# Nanobody substitutions at a helical surface of a fructose phosphotransferase

The binder covers a largely helical surface of protein-N(pi)-phosphohistidine--D-fructose phosphotransferase, where a patch of nonpolar and aromatic side chains adjoins a charged stretch. The binder is a nanobody (VHH), and numbering runs sequentially along each chain, not by an antibody scheme. All structures and binding changes here are computed, and none has been checked by experiment.

Target sequence: MKIVGVAACITGVAHTYMAQEAIEQECKKRGYDVKVETQGGMGIENELSEDEIAEADVVILAIAIGIEGVERFEDKEDAGLVISLNPAEVVRDPAAIIDRAEKLAS

Starting nanobody: QVQLQESGGGLVQAGGSLRLSCKASGIVFLIKYTTWYRQAPGKERELVALILPNGDGATVDSVKGRFTISRDNVQNTVYLEMNNLKPEDTAVYYCNARLFGSTETYWGQGTQVTVSS

The two are predicted to dock like this:
């Protein structure tokens, strides 16, 4: 399974990285391909390409603020393949979020 | 390569304090951030705290105000200060290091924390 995501948090870089870490570690534990872009005070890091988004089975938007390039996800959103949530939610229970992603892709 | 070794675990009464240490060795300059995780018996491993090399760190909401993450750059050691401990904090605590330019991570062996009522 291929998962891409964006993490963007109001409170700072460490919280943004916590959301990224939570998604990536759970995907790695399950043997899934994963790439999570971060947006914040350091700018865009680990930026997702259009091809990477197109090849993904599910998109996870772990965001608490508006992000640059949100239109990149319109096709996945129209297909019902986007999970949007607050970064704190993914940190609290990453297994539940990846379980939701599996159900969407099935 | 990076090796991590946790220490400072033990048995403590509720309301007590412990300081866990995570000493890094090897190619430590490649570490992007260090994370503390914990795993209680019969439960999934969960993220507790994260710290960057510059000392910027954060904890999860469930331990905010009780746990503090910090580091000593001279000793290449990350600390988790745990105050006002509760029985639900009982777990094996692991540190993990993520490297720059990679999704590779390295785990320590874990240190047991037991909080009795």
């Amino acid at each position: 399974m291929k998962i891409v995501g964006v993490a963007a948090c109001i409170t700072g870089v460490a919280h943004t990285y916590m959301a990224q870490e939570a998604i990536e570690q759970e995907c790695k534990k399950r043997g899934y391909d994963v790439k999570v872009e971060t947006q914040g005070g350091m700018g865009i890091e680990n930026e997702l390409s259009e091809d990477e988004i197109a090849e993904a089975d599910v998109v996870i938007l772990a965001i608490a603020i508006g992000i640059e390039g949100v239109e990149r996800f319109e096709d996945k959103e129209d297909a019902g393949l986007v999970i949007s949530l607050n970064p704190a939610e993914v940190v609290r229970d990453p297994a539940a979020i990846i379980d939701r992603a599996e159900k969407l892709a099935s | 390569q990076v090796q991590l070794q946790e220490s400072g675990g033990g048995l403590v009464q509720a309301g007590g304090s412990l300081r866990l240490s995570c000493k890094a060795s090897g190619i430590v300059f490649l570490i992007k951030y260090t994370t503390w995780y914990r795993q209680a018996p019969g439960k999934e491993r969960e993220l507790v705290a994260l710290i960057l090399p510059n000392g910027d760190g954060a904890t999860v909401d469930s331990v905010k105000g009780r746990f503090t993450i910090s580091r000593d750059n001279v000793q290449n050691t990350v600390y988790l200060e745990m105050n006002n401990l509760k029985p639900e904090d009982t777990a094996v605590y692991y540190c993990n290091a993520r490297l720059f330019g990679s999704t590779e991570t390295y785990w320590g062996q874990g240190t047991q924390v037991t909080v009795s009522s």

At the start, the nanobody's CDR2 lies over target Val13, Ala14, His15, Tyr17 and Met18, while CDR1 meets target Tyr17 and Glu21. Framework residues reach target Met18, Glu21 and Lys29, and CDR3 pairs with target Glu24. Each mutant is made from, and compared with, the best design so far, called the template.

## Y33E + G57E

The Y33E + G57E mutant is predicted to be strongly detrimental. In the template, CDR1 Tyr33 rests against target Tyr17 and hydrogen bonds to target Glu21, while CDR2 Gly57 only grazes target Ala14. The mutant cannot be placed reliably on the target. Glutamate at 33 removes the ring and would bring a negative charge toward Glu21, a plausible cause, although G57E may contribute. Neither substitution is kept.

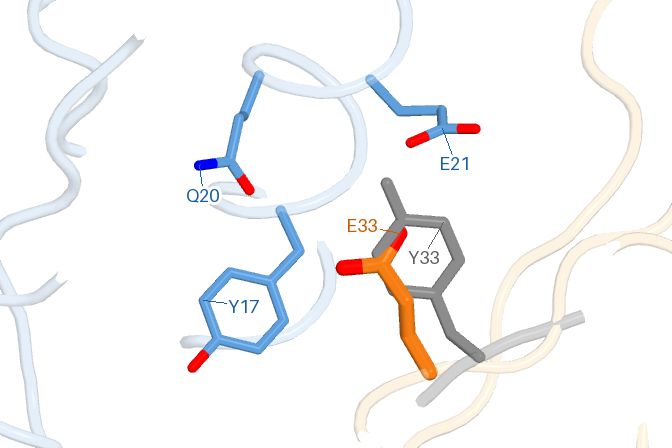
Y33E near target Tyr17, Gln20 and Glu21, with the old side chain gray, the new one orange and target residues blue. Dashes in these pictures mark polar contacts in a single prediction; some don't hold up in repeat predictions, and the text doesn't count them.

## L50D + G57Y

Against the target, L50D + G57Y performs far worse than the template in the prediction. CDR2 Leu50 normally nestles among target Ala14, Tyr17 and Met18, and the mutant has no dependable bound structure. Burying aspartate among these side chains would cost it its hydration, and tyrosine may be too large to replace Gly57. The template stands.

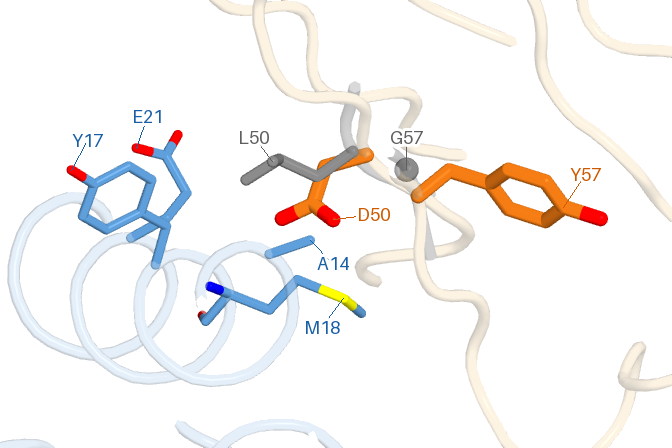
L50D + G57Y laid onto the template's pose, with target Ala14, Tyr17, Met18 and Glu21.

## F29E + L52V

With F29E + L52V, the binder is expected to bind more avidly. CDR1 position 29 makes no lasting target contact with either side chain. In CDR2, Val52 keeps the contacts that Leu52 makes with target Val13 and Tyr17 but gives up Ala14. Nearby, binder Asp56 now leans against Val13 and hydrogen bonds to the backbone of Val13 and Ala14.

The shorter valine may let the loop settle so that Asp56 can reach, though a role for F29E cannot be excluded. This mutant becomes the template.

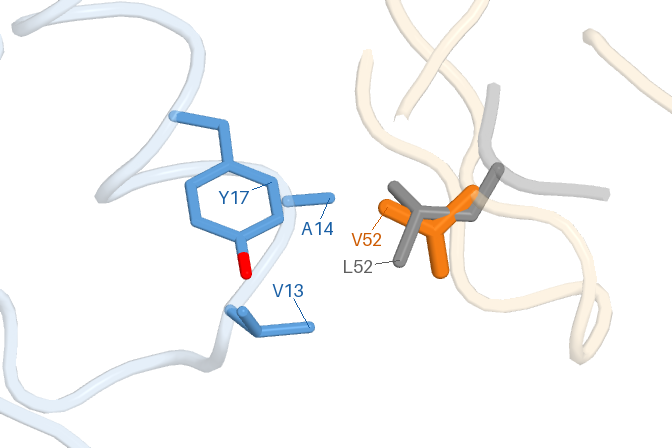
L52V with target Val13, Ala14 and Tyr17.

## T103S + T105S

Per the model, T103S + T105S probably leaves recognition of the target intact. CDR3 position 103 hydrogen bonds to target Lys28 through its own backbone, which serine does as well as threonine. Ser105 loses only the faint contact of Thr105 with target Gln25 and Lys28. The two methyl groups appear to matter little here, and with no gain the template is unchanged.

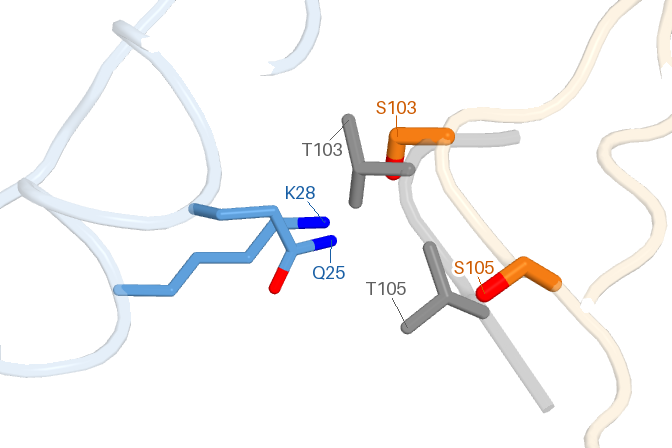
T103S + T105S with target Gln25 and Lys28.

## L50Y + R98K

L50Y + R98K greatly weakens predicted binding, and no trustworthy complex emerges. Tyrosine may not fit where binder Leu50 meets target Ala14, Tyr17 and Met18. In CDR3, lysine retains the charge of Arg98 but may not reproduce the geometry of its salt bridge to target Glu24. The effects cannot be separated, and both substitutions are dropped.

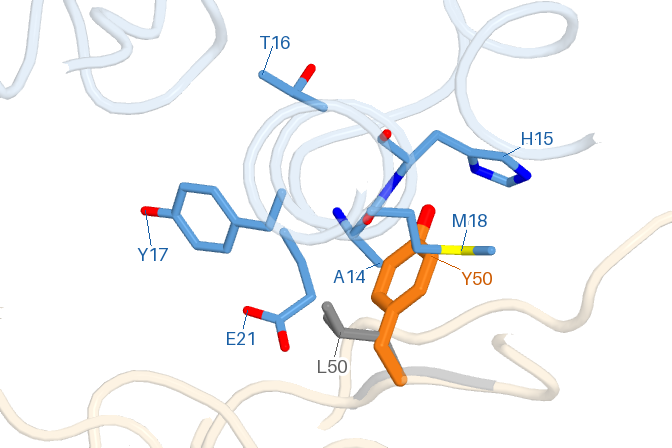
L50Y laid onto the template's pose, with target residues including Ala14, Tyr17 and Met18.

## T35K + L50V

Relative to the template, T35K + L50V seems to strongly disfavor the modelled complex. CDR1 Thr35 only skims target Glu21. Lysine could in principle pair with that acid, but the mutant finds no well-defined binding position. Its long side chain may lack room, while valine may fall short of the nonpolar patch that binder Leu50 fills. The template is retained.

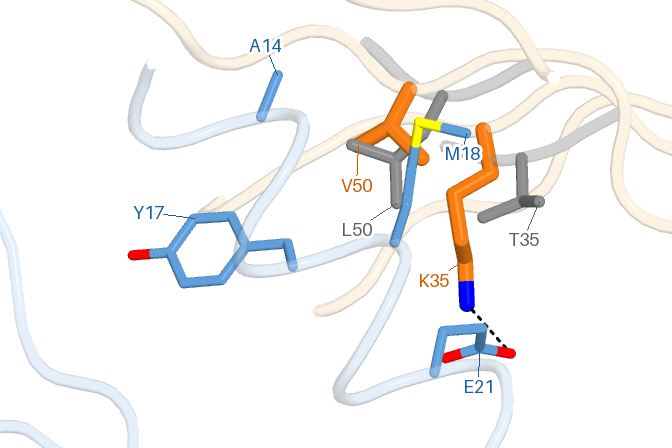
T35K + L50V with target Ala14, Tyr17, Met18 and Glu21.

## L50Y + G57F

The prediction for L50Y + G57F is a large loss. Two rings enter CDR2, replacing the leucine that fits against target Ala14, Tyr17 and Met18 and the glycine at the edge of Ala14. The mutant's placement is uncertain, so crowding is only an inference. Tyr50 has now fared badly with two different partners, which casts suspicion on it. This pair is set aside.

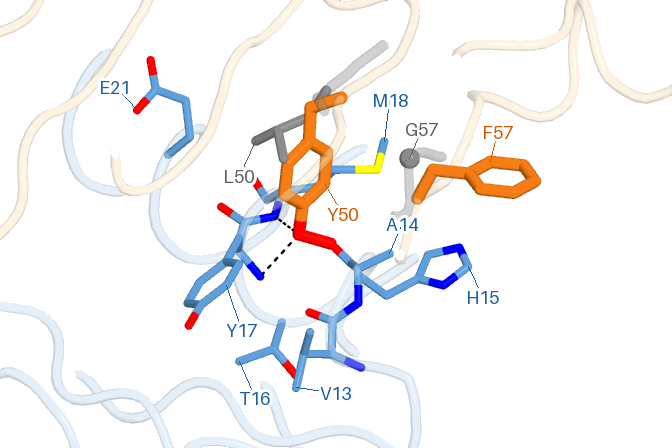
L50Y + G57F with the target stretch from Val13 to Met18, plus Glu21.

## Y33E + L50F

Y33E + L50F performs far below the template in the calculation, which yields no credible complex. Binder Tyr33 lies against target Tyr17 and Glu21 in this template and hydrogen bonds to the latter. Glutamate would probably repel that partner, while phenylalanine puts a rigid ring in the space of binder Leu50. Either could be enough, and neither is carried forward.

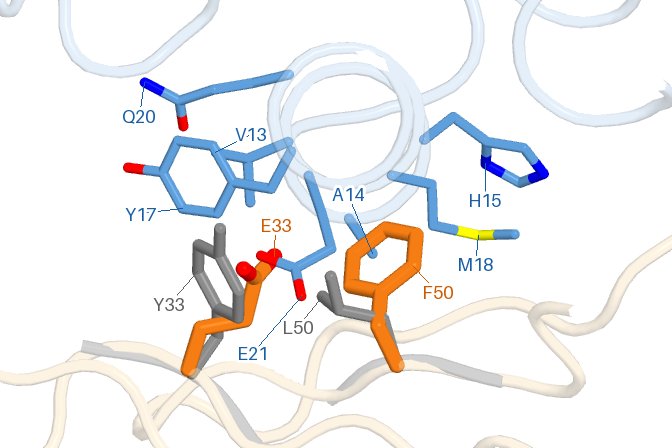
Y33E + L50F laid onto the template's pose, with target residues including Ala14, Tyr17, Met18 and Glu21.

## K32I + R98Y

With K32I + R98Y, the binder is predicted to bind less avidly. CDR1 Ile32 touches target Tyr17 just as Lys32 does. Tyr98, however, only brushes target Glu24, where Arg98 forms a salt bridge. Losing that charge pair is the likelier explanation, although the substitutions are not tested apart. The template stays.

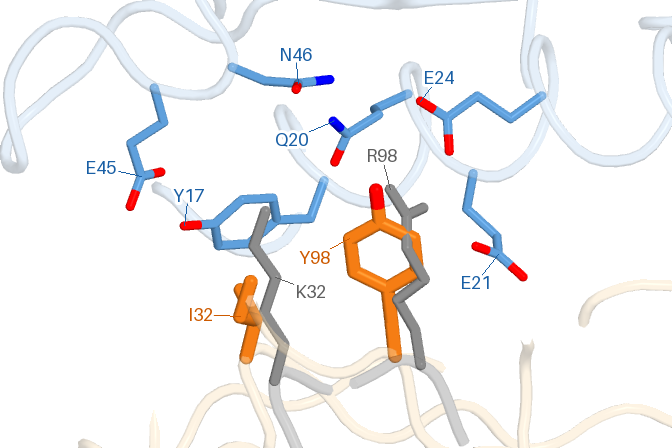
K32I + R98Y with target residues including Tyr17, Glu21 and Glu24.

## A58G + N96T

According to the model, A58G + N96T probably enhances recognition of the target. CDR2 Ala58 sits against target His15, whereas Gly58 has only glancing contact with Ala14, His15 and Met18. In CDR3, Thr96 gives up the marginal contacts of Asn96 with target Glu21 and Gln25, and binder Thr105 gains a hydrogen bond to Gln25.

Both substituted positions lose close or marginal contacts, so their own interactions do not explain the gain. Smaller side chains may let the surrounding residues seat better. Both substitutions join F29E and L52V in the new template.

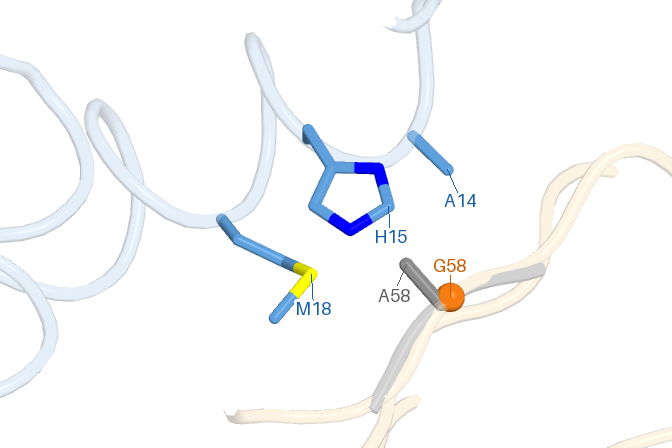
A58G with target Ala14, His15 and Met18.

## Y33M + D56V

Y33M + D56V sharply weakens computed binding. Binder Met33 still touches target Glu21 but loses the hydrogen bond to it and the contact with target Tyr17. Binder Val56 stays against target Val13 but has no carboxylate to bond with the backbone of Val13 and Ala14.

Other contacts loosen too: binder Lys32 with Tyr17, framework Tyr37 with Glu21, and Val52 with Val13. Nonpolar contact alone seems a poor replacement for these hydrogen bonds, and the mutant is discarded.

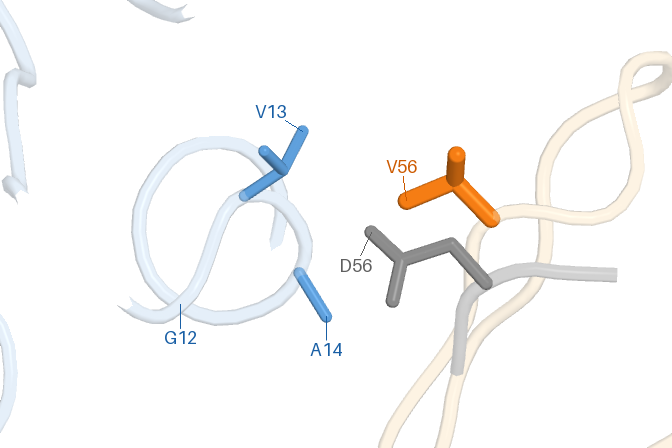
D56V with target Gly12, Val13 and Ala14.

## D56N + G58Y

Compared with the template, D56N + G58Y seems to disfavor the predicted complex. Binder Tyr58 makes new close contacts with target Ala14, His15 and Met18, and hydrogen bonds to His15. Meanwhile Asn56 keeps only a light touch on target Val13 and Ala14, without the backbone hydrogen bonds of Asp56.

A neutral amide is a weaker acceptor than a carboxylate, and the tyrosine may also displace the loop. Either way, the added contacts do not produce a net gain, and the template holds.

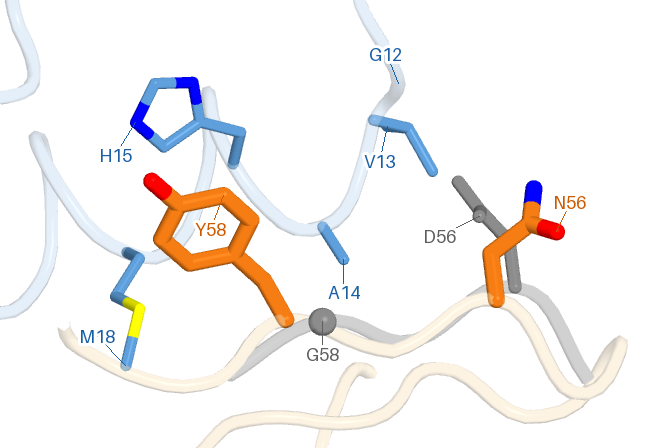
D56N + G58Y with target Gly12, Val13, Ala14, His15 and Met18.

## T35Y + R98Y

The T35Y + R98Y mutant is computed to be highly detrimental. Binder Thr35 has no regular target contact in this template, while Tyr35 reaches target Glu21 and hydrogen bonds to it. However, binder Tyr33 and Tyr37 no longer press against Glu21, suggesting that the new ring competes with them. Tyr98 again forfeits the salt bridge to target Glu24.

An unfavorable approach of binder Glu44 to target Glu26 disappears, but evidently does not compensate. Neither substitution is adopted.

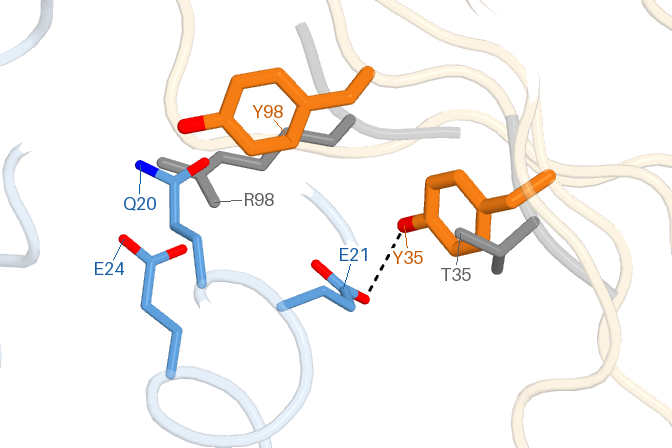
T35Y + R98Y with target Gln20, Glu21 and Glu24.

## Y33L + L50W

In the model, Y33L + L50W performs far worse against the target than the template, and the nanobody shifts position. Binder Leu33 contacts target Tyr17, Met18 and Glu21 but cannot hydrogen bond through its side chain. Trp50 leaves target Ala14 and Tyr17 and lies against Met18 and Val91.

Binder Thr35 gains contact with Met18, binder Val52 and Asp56 meet Ala14, and the Glu44 repulsion is relieved. Yet binder Tyr37 loses both its contact and its hydrogen bond with Glu21. The bulky indole may force an arrangement that sacrifices the bonds around this glutamate. The template is kept.

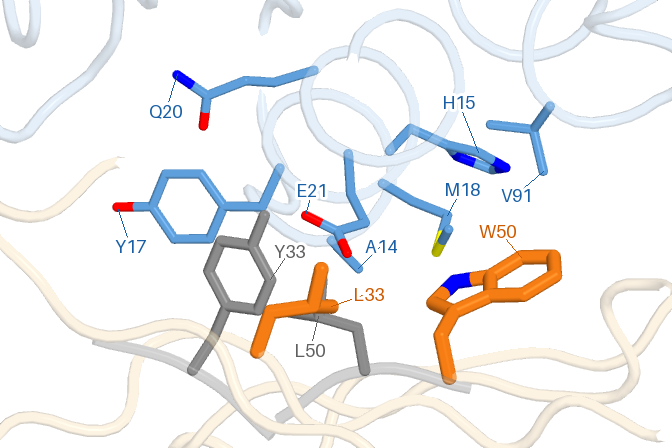
Y33L + L50W with target residues including Ala14, Tyr17, Met18, Glu21 and Val91.

## L50I + V52W

With L50I + V52W, the binder is expected to bind far less avidly, and its placement is unresolved. Isoleucine moves the branch of binder Leu50 closer to the backbone. Tryptophan greatly enlarges binder position 52, where valine fits against target Val13 and Tyr17. Crowding there is plausible, since the earlier shortening of this side chain accompanied a gain. The mutant is not kept.

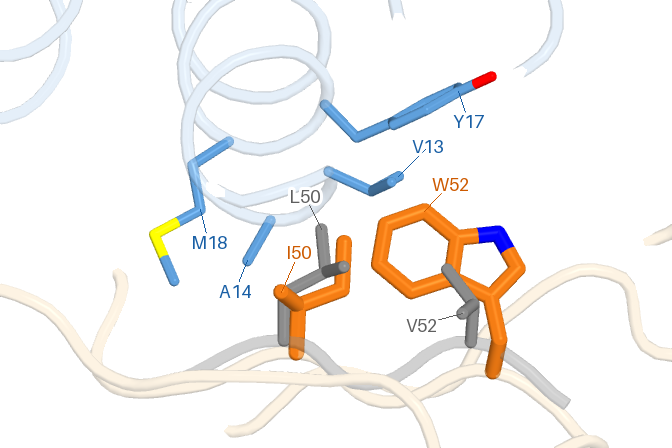
L50I + V52W with target Val13, Ala14, Tyr17 and Met18.

## L50I + G58L

The model indicates that L50I + G58L probably impairs recognition of the target. Binder Ile50 keeps target Tyr17 and Met18 but loses Ala14, which binder Val52 and Leu58 now contact. Leu58 also meets target His15. Binder Asp56 loses its hydrogen bonds to the backbone of target Val13 and Ala14.

As with Tyr58, a large residue at 58 coincides with the loss of those bonds. Ile50 is also compatible with a defined complex here, which points to Trp52 as the larger problem in the previous mutant. The template remains in place.

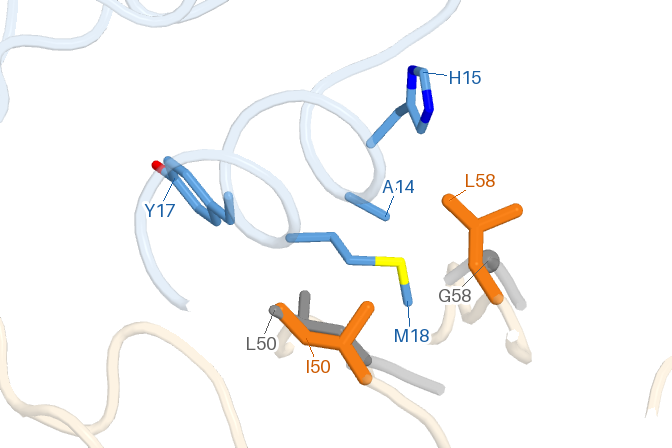
L50I + G58L with target Ala14, His15, Tyr17 and Met18.

## L50R + T59S

L50R + T59S severely weakens predicted binding and leaves no convincing bound arrangement. CDR2 Thr59 only grazes target His15 and Met18, so serine is a modest change. Arginine is the likelier cause, because it would put a long, charged side chain into the nonpolar space between target Ala14, Tyr17 and Met18. Both substitutions are dropped.

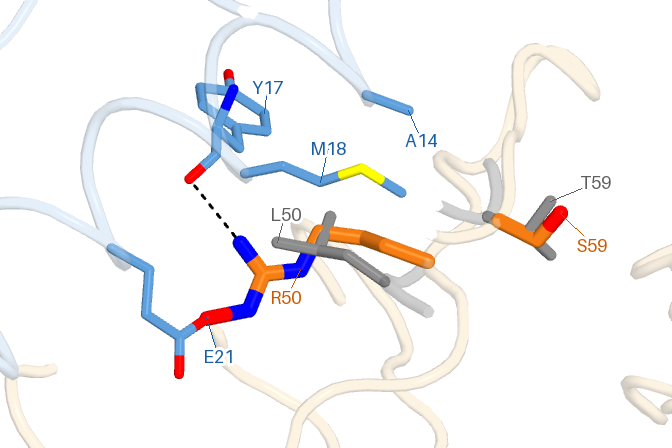
L50R + T59S with target Ala14, Tyr17, Met18 and Glu21.

## Y33L + R98L

Relative to the template, Y33L + R98L seems to heavily disfavor complex formation, with no reliable structure predicted. Leucine can supply neither the hydrogen bond from binder Tyr33 to target Glu21 nor the salt bridge from binder Arg98 to target Glu24. Both acids would lose a polar partner at once, which probably accounts for the result. The template is unchanged.

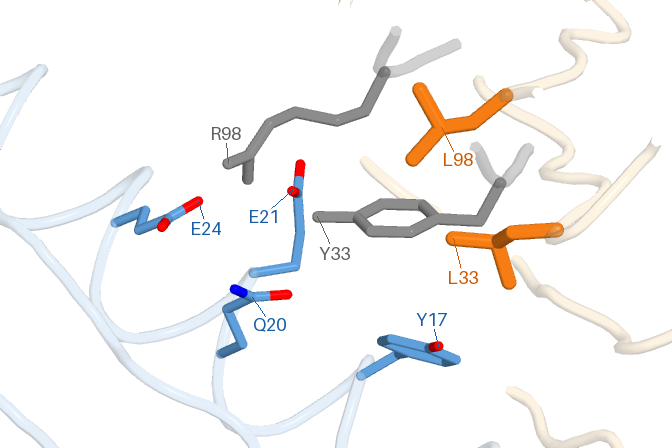
Y33L + R98L with target Tyr17, Gln20, Glu21 and Glu24.

## L50F + T103M

The predicted verdict on L50F + T103M is strongly unfavorable, and the mutant does not settle on the target. Binder Thr103 bonds to target Lys28 through its backbone, which methionine could in principle still do. Suspicion therefore falls mainly on Phe50, whose ring may not fit among target Ala14, Tyr17 and Met18. This pair is not carried forward.

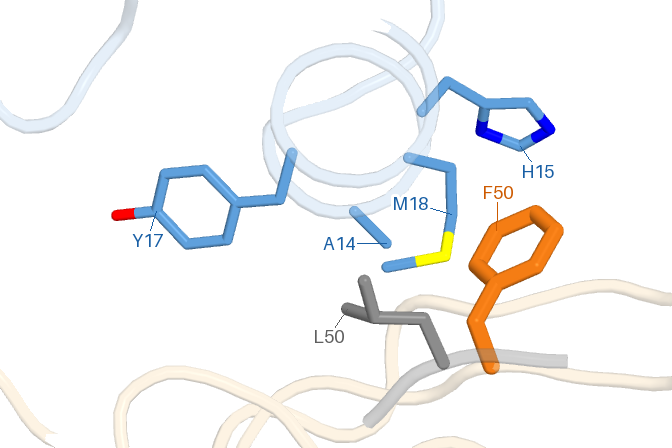
L50F with target Ala14, His15, Tyr17 and Met18.

## F29E + L52V + A58G + N96T

The best design carries these four substitutions. It is predicted to bind far better than the starting nanobody, with moderate confidence in the modelled interface.

Final nanobody: QVQLQESGGGLVQAGGSLRLSCKASGIVELIKYTTWYRQAPGKERELVALIVPNGDGGTVDSVKGRFTISRDNVQNTVYLEMNNLKPEDTAVYYCTARLFGSTETYWGQGTQVTVSS

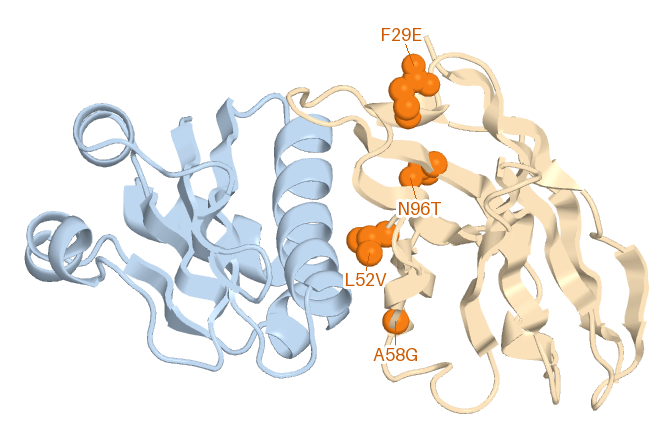
The final complex, with the target pale blue, the binder pale orange and side chains that differ from the start shown as orange spheres.

## What the target wants from a binder

The predictions favor a close, moderately sized nonpolar fit over target Val13, Ala14, Tyr17 and Met18, supplied by binder Leu50 and Val52. Every mutant that replaces Leu50 fares worse, whether the new residue is charged, aromatic, smaller or differently branched, although each also carries a second substitution. Beside this patch, the models prefer Asp56 bonded to the backbone of target Val13 and Ala14, with a small residue, glycine in the best design, at 58.

The target's acids favor polar partners: binder Tyr33 and Tyr37 for Glu21, and Arg98 for Glu24. Around the rim, binder Lys32 meets target Tyr17, Leu47 meets Met18, and Val60 meets Val91. Binder Glu44 and Asp61 form salt bridges with target Lys29 and Arg92, though Glu44 also lies near the like-charged Glu26. Binder Thr105 and the backbone at 103 hydrogen bond to target Gln25 and Lys28, respectively.

The predictions argue against charge or rings at binder position 50, acidic or purely nonpolar residues at 33, and loss of the charge at 56 or 98. Mutants with bulkier side chains at 35, 52, 57 or 58 also fare worse. On this surface, new contacts do not appear to pay when they come at the expense of the existing hydrogen bonds and salt bridges.